Picture a histidine on a strand of GrlR, a negative regulator of bacterial type III secretion. That strand and its neighbors, together with the adjoining loops, formed the site we asked an antibody Fv to recognize. Every structure and outcome here was computed, with binding predicted from modelled interfaces and never measured.

Our target was: MTVEALWSVEFVSNAGDVGAGVAIFENGNIYGGDGTYYYTGKYKIANSQVDATVKVVHYAGQPLSIFGHDPQPFDLTIGGPVSDSVMNLAGIRMDDVSKHMGLRLTKRAELP

We began from this design: VH: EVQLLESGGDLIQPGGSLRLSCAASGVTLSSDNFSWVRQAPGKGLEWVSIIGRKGQTYYADSVKGRFTISRDNSKNTLYLQMHSLRAEDTAVYYCARSKGDENMDVWGKGTTVTVSS VL: DIVMTQSPSFLSASVGDRVTITCRASQGILVVVAWYQQKPGKAPKLLIQANPKLQSGVPSRFSGSGSGTEFTLTISSLQPEDFATYYCQQELFLKYTFGQGTKVEIK

Backbone model:
């Protein structure tokens, strides 16, 4: 049981934009954010794979995400192989699967 | 209408250097992602390199350290600088555009690089 | 890097046949797969973006399906102009990889 932790997230969209944030995985829940958006979601682990759904909500600054102008909340489906140190995952917009991203999660701290 | 035209392909000896160009029209290079993709004779497609609209670059492991992708926005031209060329670099080289959330939807006609003694 | 493996490498079929090409990814990539058609001497043509989204102007006999690690391209009724090589492709992290291709010949 190594996925429960604070993770840094680096992400690259297919539009060519990049970003970074932090996320906490704890007891099937995801919490996190960056300077512009916060994230809440749920995850499951099965067959060495993580599957997650995450809501992304604008809270500060210009509503510019790695997908462009996003003033309204949107949902992501995220999945890929589990690891205890670095996870390289795929993400898609649930409202438009042509908008997708790669997410590189690096474990930074154990939870208190 | 977006058009891409590659040039600079040539016959060159192993160890040599060559620079390919891709002239773009109907698009500003800094608005989209641009790739080089190659195809060896009788073989499949192999992605080589990409420059993202924010200027970030990525390379296939087979060319990392030998090839450099770049762009000159004033000339609206994409470049691939190739050094330390090997026989396995022999291919038709295409440039291709990915617009926003779309895959490579516009391709050039290709330019041929032959690396031979 | 994510490896894309296509099957079959070569396929021969008659006009009107239903043709299925399979692509497998070395890790889960959701639906982040594109399909291209390439005819001899020509640049590739994008058929399906963000599987299963069909590119505008592509005949409806082409369809994509699958998610996770296994994806298929289906041609519901093969036509003479569909003689070509077909490639799957992934683009996560802007580091693309192609399958090795499937050459389709019309009997």
């Amino acid at each position: 049981m190594t996925v429960e932790a604070l993770w840094s997230v680096e992400f690259v969209s297919n539009a060519g934009d990049v970003g970074a944030g932090v996320a906490i995985f704890e007891n099937g829940n995801i919490y996190g954010g960056d300077g512009t958006y916060y994230y809440t979601g749920k995850y499951k682990i099965a067959n060495s794979q993580v599957d997650a759904t995450v809501k992304v909500v604008h809270y500060a600054g210009q509503p510019l995400s790695i997908f462009g102008h996003d003033p309204q909340p949107f949902d992501l489906t995220i999945g890929g192989p589990v690891s205890d140190s670095v996870m390289n995952l795929a993400g898609i917009r649930m409202d438009d699967v042509s908008k997708h991203m790669g997410l590189r999660l690096t474990k930074r701290a154990e939870l208190p | 209408e977006v058009q891409l035209l590659e040039s600079g392909g040539d016959l060159i000896q192993p160890g040599g250097s060559l620079r390919l160009s891709c002239a773009a029209s109907g698009v500003t290079l800094s608005s989209d992602n641009f790739s080089w993709v190659r195809q060896a004779p009788g073989k499949g497609l192999e992605w080589v390199s990409i420059i993202g609209r924010k200027g970030q670059t990525y390379y296939a492991d087979s060319v990392k350290g030998r090839f450099t992708i770049s762009r000159d926005n004033s000339k609206n031209t994409l470049y691939l600088q190739m050094h330390s060329l090997r026989a396995e670099d022999t291919a038709v080289y295409y440039c291709a555009r990915s617009k926003g959330d779309e895959n490579m939807d516009v391709w050039g006609k290709g330019t041929t690089v032959t690396v031979s003694s | 890097d994510i490896v894309m493996t296509q099957s079959p490498s070569f396929l021969s079929a008659s006009v009107g046949d239903r043709v299925t090409i399979t692509c497998r990814a070395s890790q889960g990539i959701l639906v982040v797969v594109a399909w291209y058609q390439q005819k001899p001497g020509k640049a590739p043509k994008l058929l399906i973006q963000a599987n299963p989204k069909l590119q505008s102007g592509v005949p409806s006999r082409f369809s994509g399906s699958g998610s996770g690690t296994e994806f298929t391209l289906t041609i519901s009724s093969l036509q003479p102009e569909d003689f070509a090589t077909y490639y799957c492709q992934q683009e996560l992290f802007l580091k693309y990889t192609f399958g090795q291709g499937t050459k389709v010949e019309i009997k």

I'll mark the antibody's residues HC for heavy chain and LC for light chain, numbered sequentially along each; residues without a chain label are the target's. That histidine was H100. A script chose the mutations, applying each step to the best design so far.

## Step 1: HC 56 and LC 32

HC Q56R with LC V32I was a probable improvement, and both were carried forward. In CDR-H2, the arginine traded a hydrogen bond to the G16 backbone for contact with V18. In CDR-L1, the isoleucine still met H100 and now reached I92. Either longer side chain may have helped by covering greasy surface.

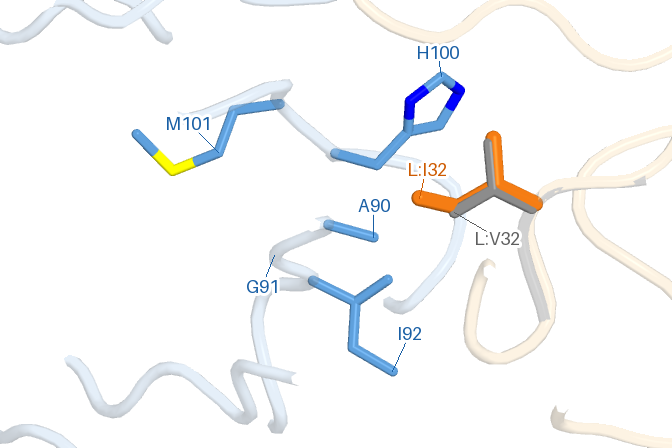
LC V32I near the target's I92 and H100, with the old side chain gray, the new one orange and target residues blue. Each close-up shows one of several predicted models, with close polar atoms joined by dashes; some don't hold up in repeat predictions, and the text doesn't count them.

## Step 2: LC 30 and 49

The LC L30Y, LC Q49T variant showed much poorer predicted binding and was dropped. LC L30, in CDR-L1, had lain across T77, I78, A90, G91 and I92, while the framework glutamine only grazed S98. The variant could not be placed reliably, so I can only suspect that tyrosine fitted the leucine's patch badly.

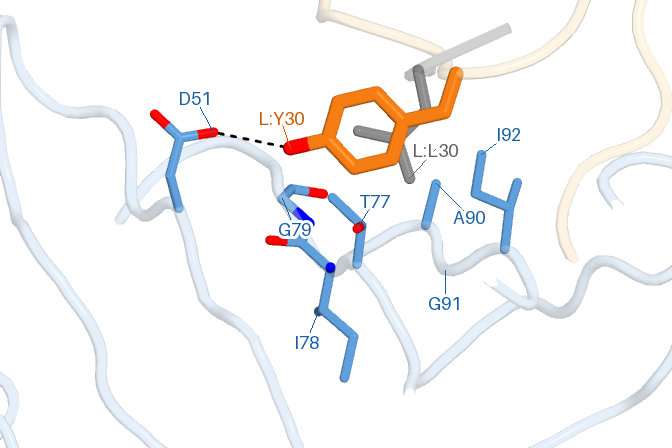
LC L30Y beside target residues T77, I78, A90 and I92.

## Step 3: LC 30 and 92

With LC L30F and LC L92V, the modelled grip was far looser, and we kept neither. Again no trustworthy complex emerged. Both leucines had touched A90, LC L92 from CDR-L3, so a bulkier ring, a shorter valine or both may have spoiled that fit.

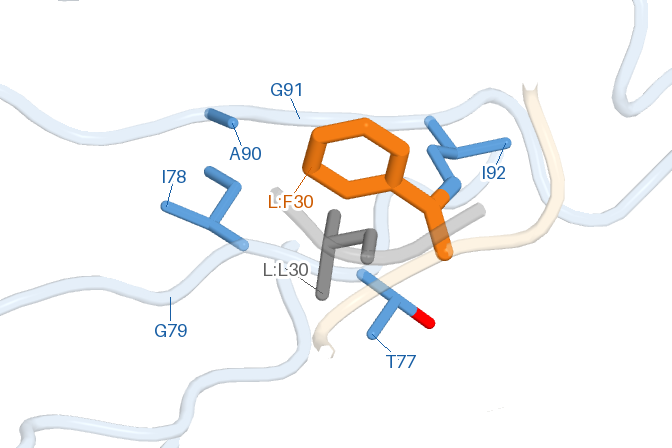
LC L30F beside target residues T77, I78, A90 and I92.

## Step 4: HC 33 and LC 93

The HC N33D, LC F93I form was predicted to perform far worse than the best design so far, and was discarded. HC N33, in CDR-H1, had hydrogen-bonded to the N14 backbone, and LC F93, in CDR-L3, had covered V12, N88, G102, L103 and R104. The new arrangement was too uncertain to read, but we had removed both a hydrogen-bond donor and a broad ring.

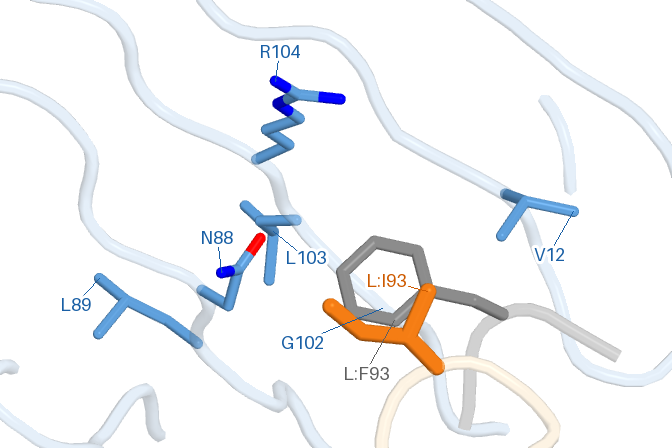
LC F93I with the target's V12, N88, G102, L103 and R104.

## Step 5: LC 31 and 32

For LC V31I with LC I32A, the computed verdict was strongly destabilizing, so we moved on without them. LC I31 left the valine's partner, V97, for I92 and H100, where the shortened LC A32 no longer held steady contact. HC N33 also lost its bond to N14. The neighbor apparently could not fill in.

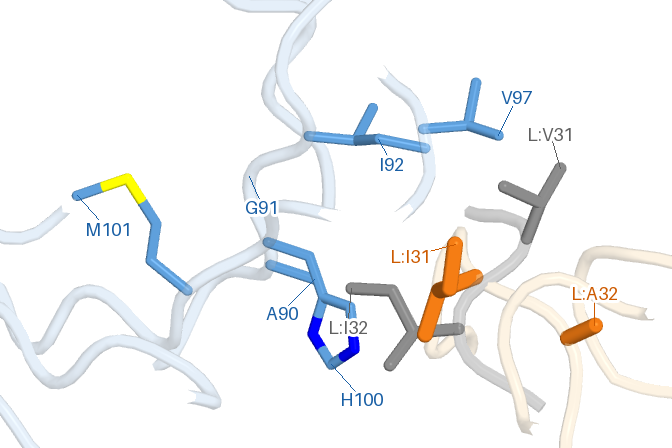
LC V31I and LC I32A near the target's I92, V97 and H100.

## Step 6: LC 93

LC F93L alone was predicted to be highly unfavorable and was set aside. No dependable model of the complex remained. Leucine is hydrophobic too, so I infer that the surface around G102 called for the ring's breadth and flatness.

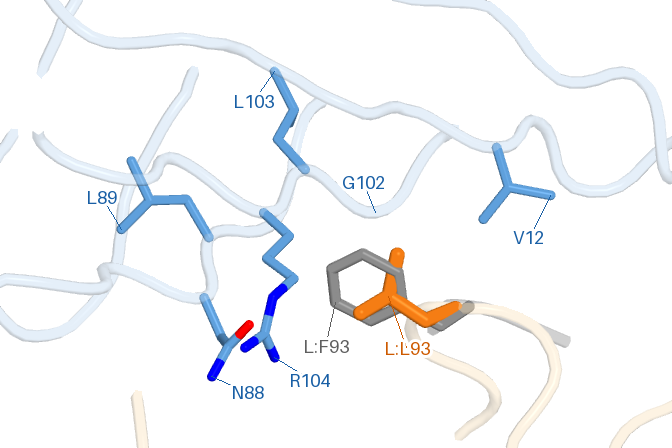
LC F93L with the target's V12, N88, G102, L103 and R104.

## Step 7: HC 58

HC Y58W was a probable gain, and we adopted it. The CDR-H2 tyrosine had only brushed V12 and V18, whereas tryptophan settled against both and against G16. Glycine leaves its backbone exposed, and the larger ring plausibly covered that flat stretch while reaching the valines.

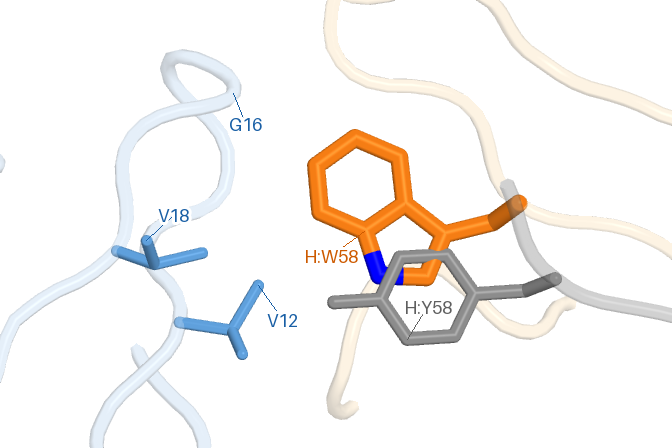
HC Y58W against the target's V12, G16 and V18.

## Step 8: HC 33 and LC 91

The HC N33Q, LC E91D variant showed better predicted binding and became the best design so far. The longer glutamine kept the bond to the N14 backbone, added one to the G16 backbone and leaned on A15. The shorter acid in CDR-L3 preserved the hydrogen bond to H100. HC K54 stopped resting against D17. Glutamine's reach looked the likelier benefit, though it was never tested alone.

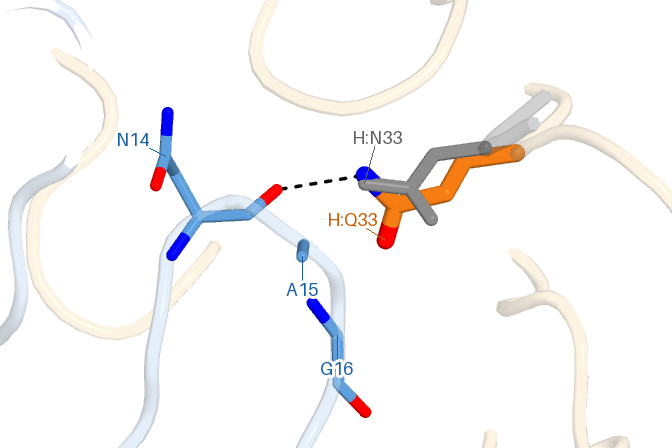
HC N33Q beside the target's N14, A15 and G16.

## Step 9: LC 32 and 91

With LC I32L and LC D91T, the predicted hold was much weaker, and we left both behind. Leucine still met I92 and H100, but threonine lost the hydrogen bond and hardly reached the histidine. LC F93 also slipped off R104. Losing the acid was a plausible cause.

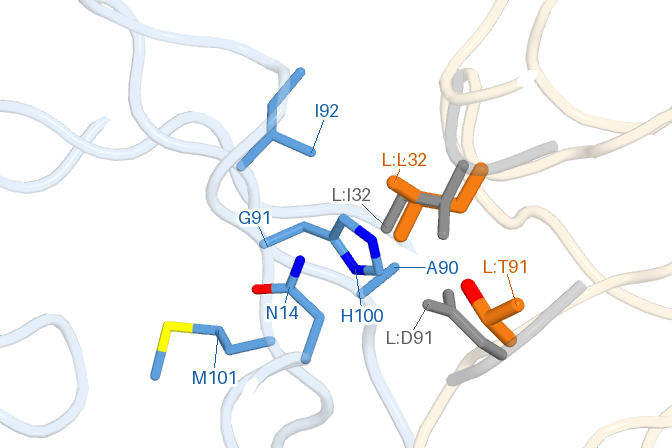
LC I32L and LC D91T near the target's I92 and H100.

## Step 10: LC 32 and 91 again

The LC I32L, LC D91Q form fared far worse in the prediction and was also dropped. Yet leucine kept the isoleucine's partners, and glutamine still bonded to H100, so the contacts did not explain it. The missing charge or the leucine's different branching could have mattered.

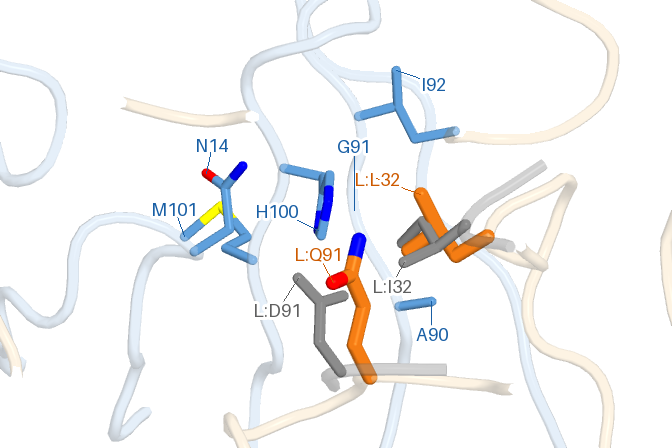
LC I32L and LC D91Q near the target's I92 and H100.

## Step 11: HC 53 and LC 93

We rejected nothing until it had been modelled, and for HC R53K with LC F93P the verdict was strongly destabilizing. In CDR-H2, lysine failed to keep the arginine's salt bridge to D17. Proline stayed on V12 but left N88 and G102 through R104 for S13, N14, H100 and M101. Either loss could have been responsible, and neither mutation was kept.

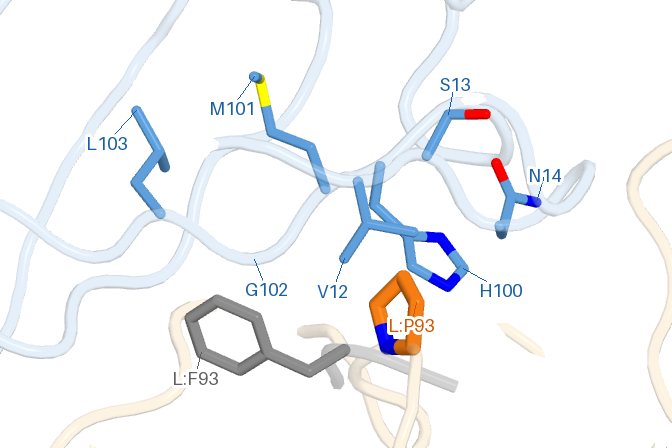
LC F93P among the target's V12, S13, N14, H100 and M101.

## Step 12: HC 101 and LC 52

HC D101Y with LC P52S came out favorable in the prediction, and both stayed. The CDR-H3 aspartate had sat near the like-charged D96. Tyrosine removed that pairing, kept the backbone bond to N14 and the contact with K99, spread over N14, A15 and F67, and hydrogen-bonded to the F67 backbone. LC 52, in CDR-L2, made no stable contact before or after, so tyrosine was the likelier contributor.

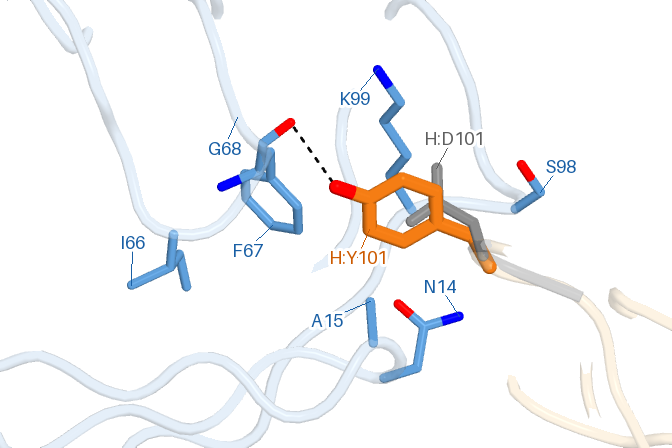
HC D101Y with the target's N14, A15, F67 and K99.

## Step 13: LC 93

LC F93I, now on its own, was a probable severe impairment and was not retained. Of the ring's partners, isoleucine kept only G102, and new contact between LC L92 and L89 evidently did not compensate. A compact, branched side chain seemed unable to span this surface.

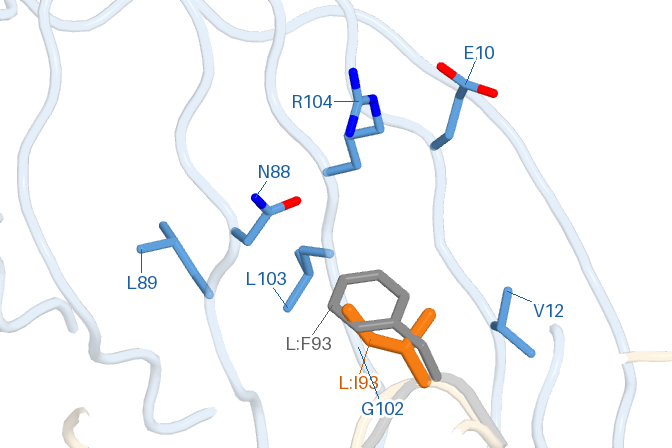
LC F93I with the target's V12, N88, G102 and R104.

## Step 14: HC 54 and 100

The HC K54A, HC G100A variant showed essentially unchanged predicted binding, so the best design so far stood. CDR-H2 lost the lysine's salt bridge to D17, while the new CDR-H3 methyl group firmed up a faint contact with A15. The effects may have cancelled, or both may have been small.

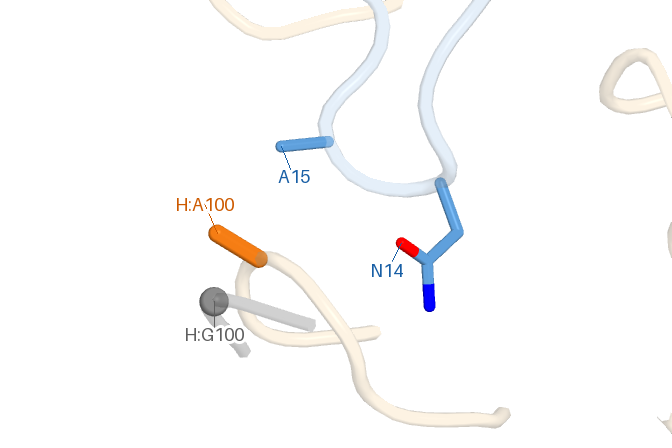
HC G100A beside the target's N14 and A15.

## Step 15: HC 101 and LC 91

With HC Y101H and LC D91Y, the computed grip was far looser, and we passed over both. The smaller HC H101 stayed with N14, A15 and K99 but lost F67 entirely. LC Y91 lay against H100 without the aspartate's hydrogen bond. Both losses could have contributed.

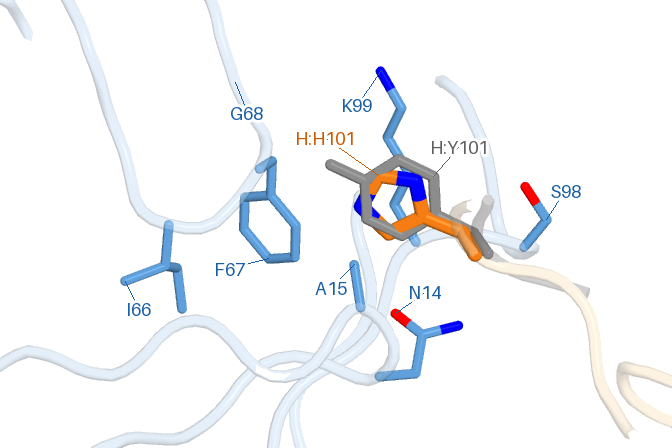
HC Y101H with the target's N14, A15, F67 and K99.

## Step 16: LC 30 and 92

The LC L30P, LC L92I form was predicted to perform worse than the best design so far, and was dropped. Proline kept A90 and I92 but gave up T77 and G91, while isoleucine kept A90 but gave up G102. Each apparently covered less of the strands than leucine had, and gains elsewhere did not make up for it.

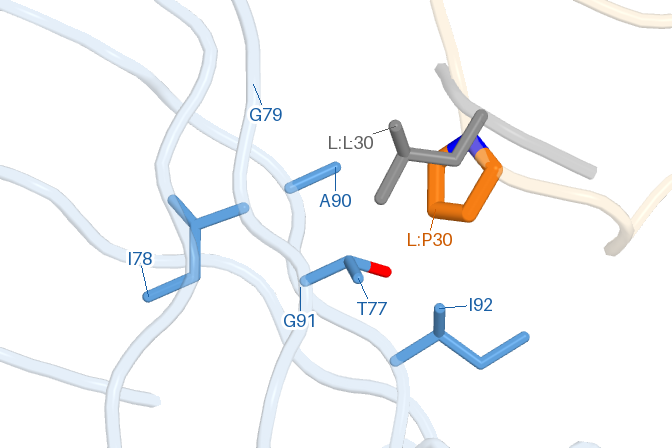
LC L30P beside target residues T77, A90, G91 and I92.

## Step 17: HC 33 and LC 92

For HC Q33H with LC L92Y, the predicted verdict was strongly destabilizing, and neither went forward. Histidine still touched A15 but lost the backbone bonds to N14 and G16. Tyrosine kept A90 but not G102. HC W58 also left V12, and LC Q27 left P81 and N88, suggesting that the antibody had shifted.

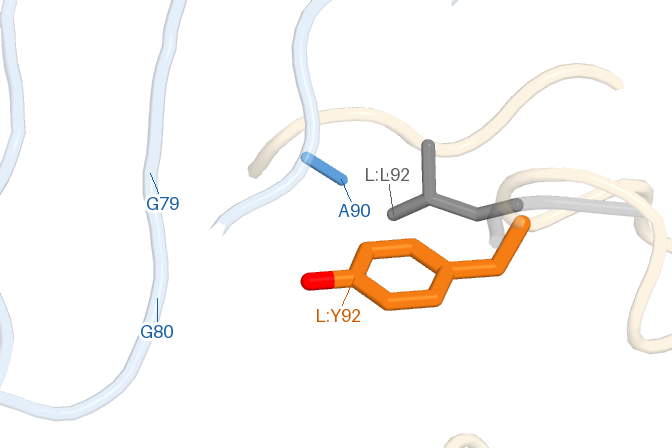
LC L92Y near the target's G79, G80 and A90, with the old binder overlaid on the new pose.

## Step 18: LC 91

LC D91I alone was computed to be highly unfavorable and was discarded. Isoleucine cannot hydrogen-bond through its side chain and scarcely met H100, and LC Q27 again lost P81 and N88. Since glutamate had served earlier, while the neutral replacements all appeared in much poorer variants, I infer that H100 preferred an acidic partner.

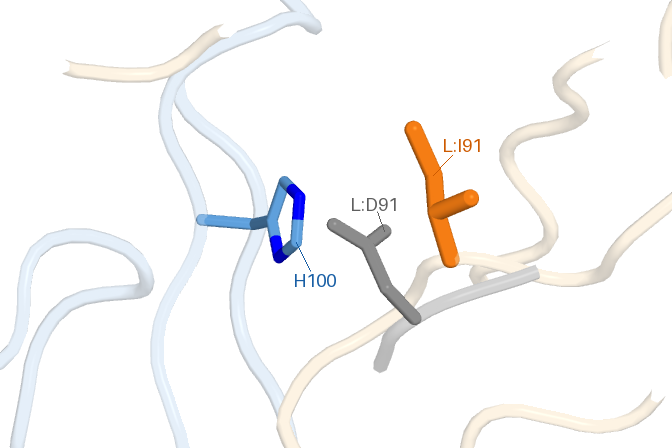
LC D91I beside the target's H100, with the old binder overlaid on the new pose.

## The design and its target

The best design overall came from step 12, carrying HC N33Q, Q56R, Y58W and D101Y, and LC V32I, P52S and E91D. It was predicted to bind far better than the start, with a confidently modelled interface.

Its sequence was: VH: EVQLLESGGDLIQPGGSLRLSCAASGVTLSSDQFSWVRQAPGKGLEWVSIIGRKGRTWYADSVKGRFTISRDNSKNTLYLQMHSLRAEDTAVYYCARSKGYENMDVWGKGTTVTVSS VL: DIVMTQSPSFLSASVGDRVTITCRASQGILVIVAWYQQKPGKAPKLLIQANSKLQSGVPSRFSGSGSGTEFTLTISSLQPEDFATYYCQQDLFLKYTFGQGTKVEIK

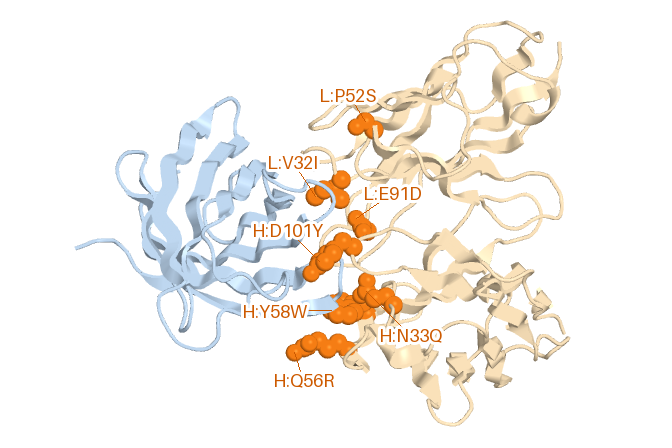
The final complex, with the target pale blue, the binder pale orange and side chains that differ from the start as orange spheres.

So what did GrlR want? Single mutations gave the clearest evidence: the predictions favored phenylalanine at LC 93 over the G102 strand, tryptophan at HC 58 over V12 and G16, and an acid at LC 91 facing H100.

From paired mutations, and so less certainly, they favored glutamine at HC 33 for the N14 and G16 backbone, tyrosine at HC 101 to reach F67, and arginine at HC 56 against V18. Around A90 and I92, they favored leucines at LC 30 and 92 and isoleucine at LC 32.

The things to avoid, on these predictions, were aliphatic replacements for LC F93, a neutral residue at LC 91 and, more tentatively, rings at LC 30 or 92 and an acid near D96.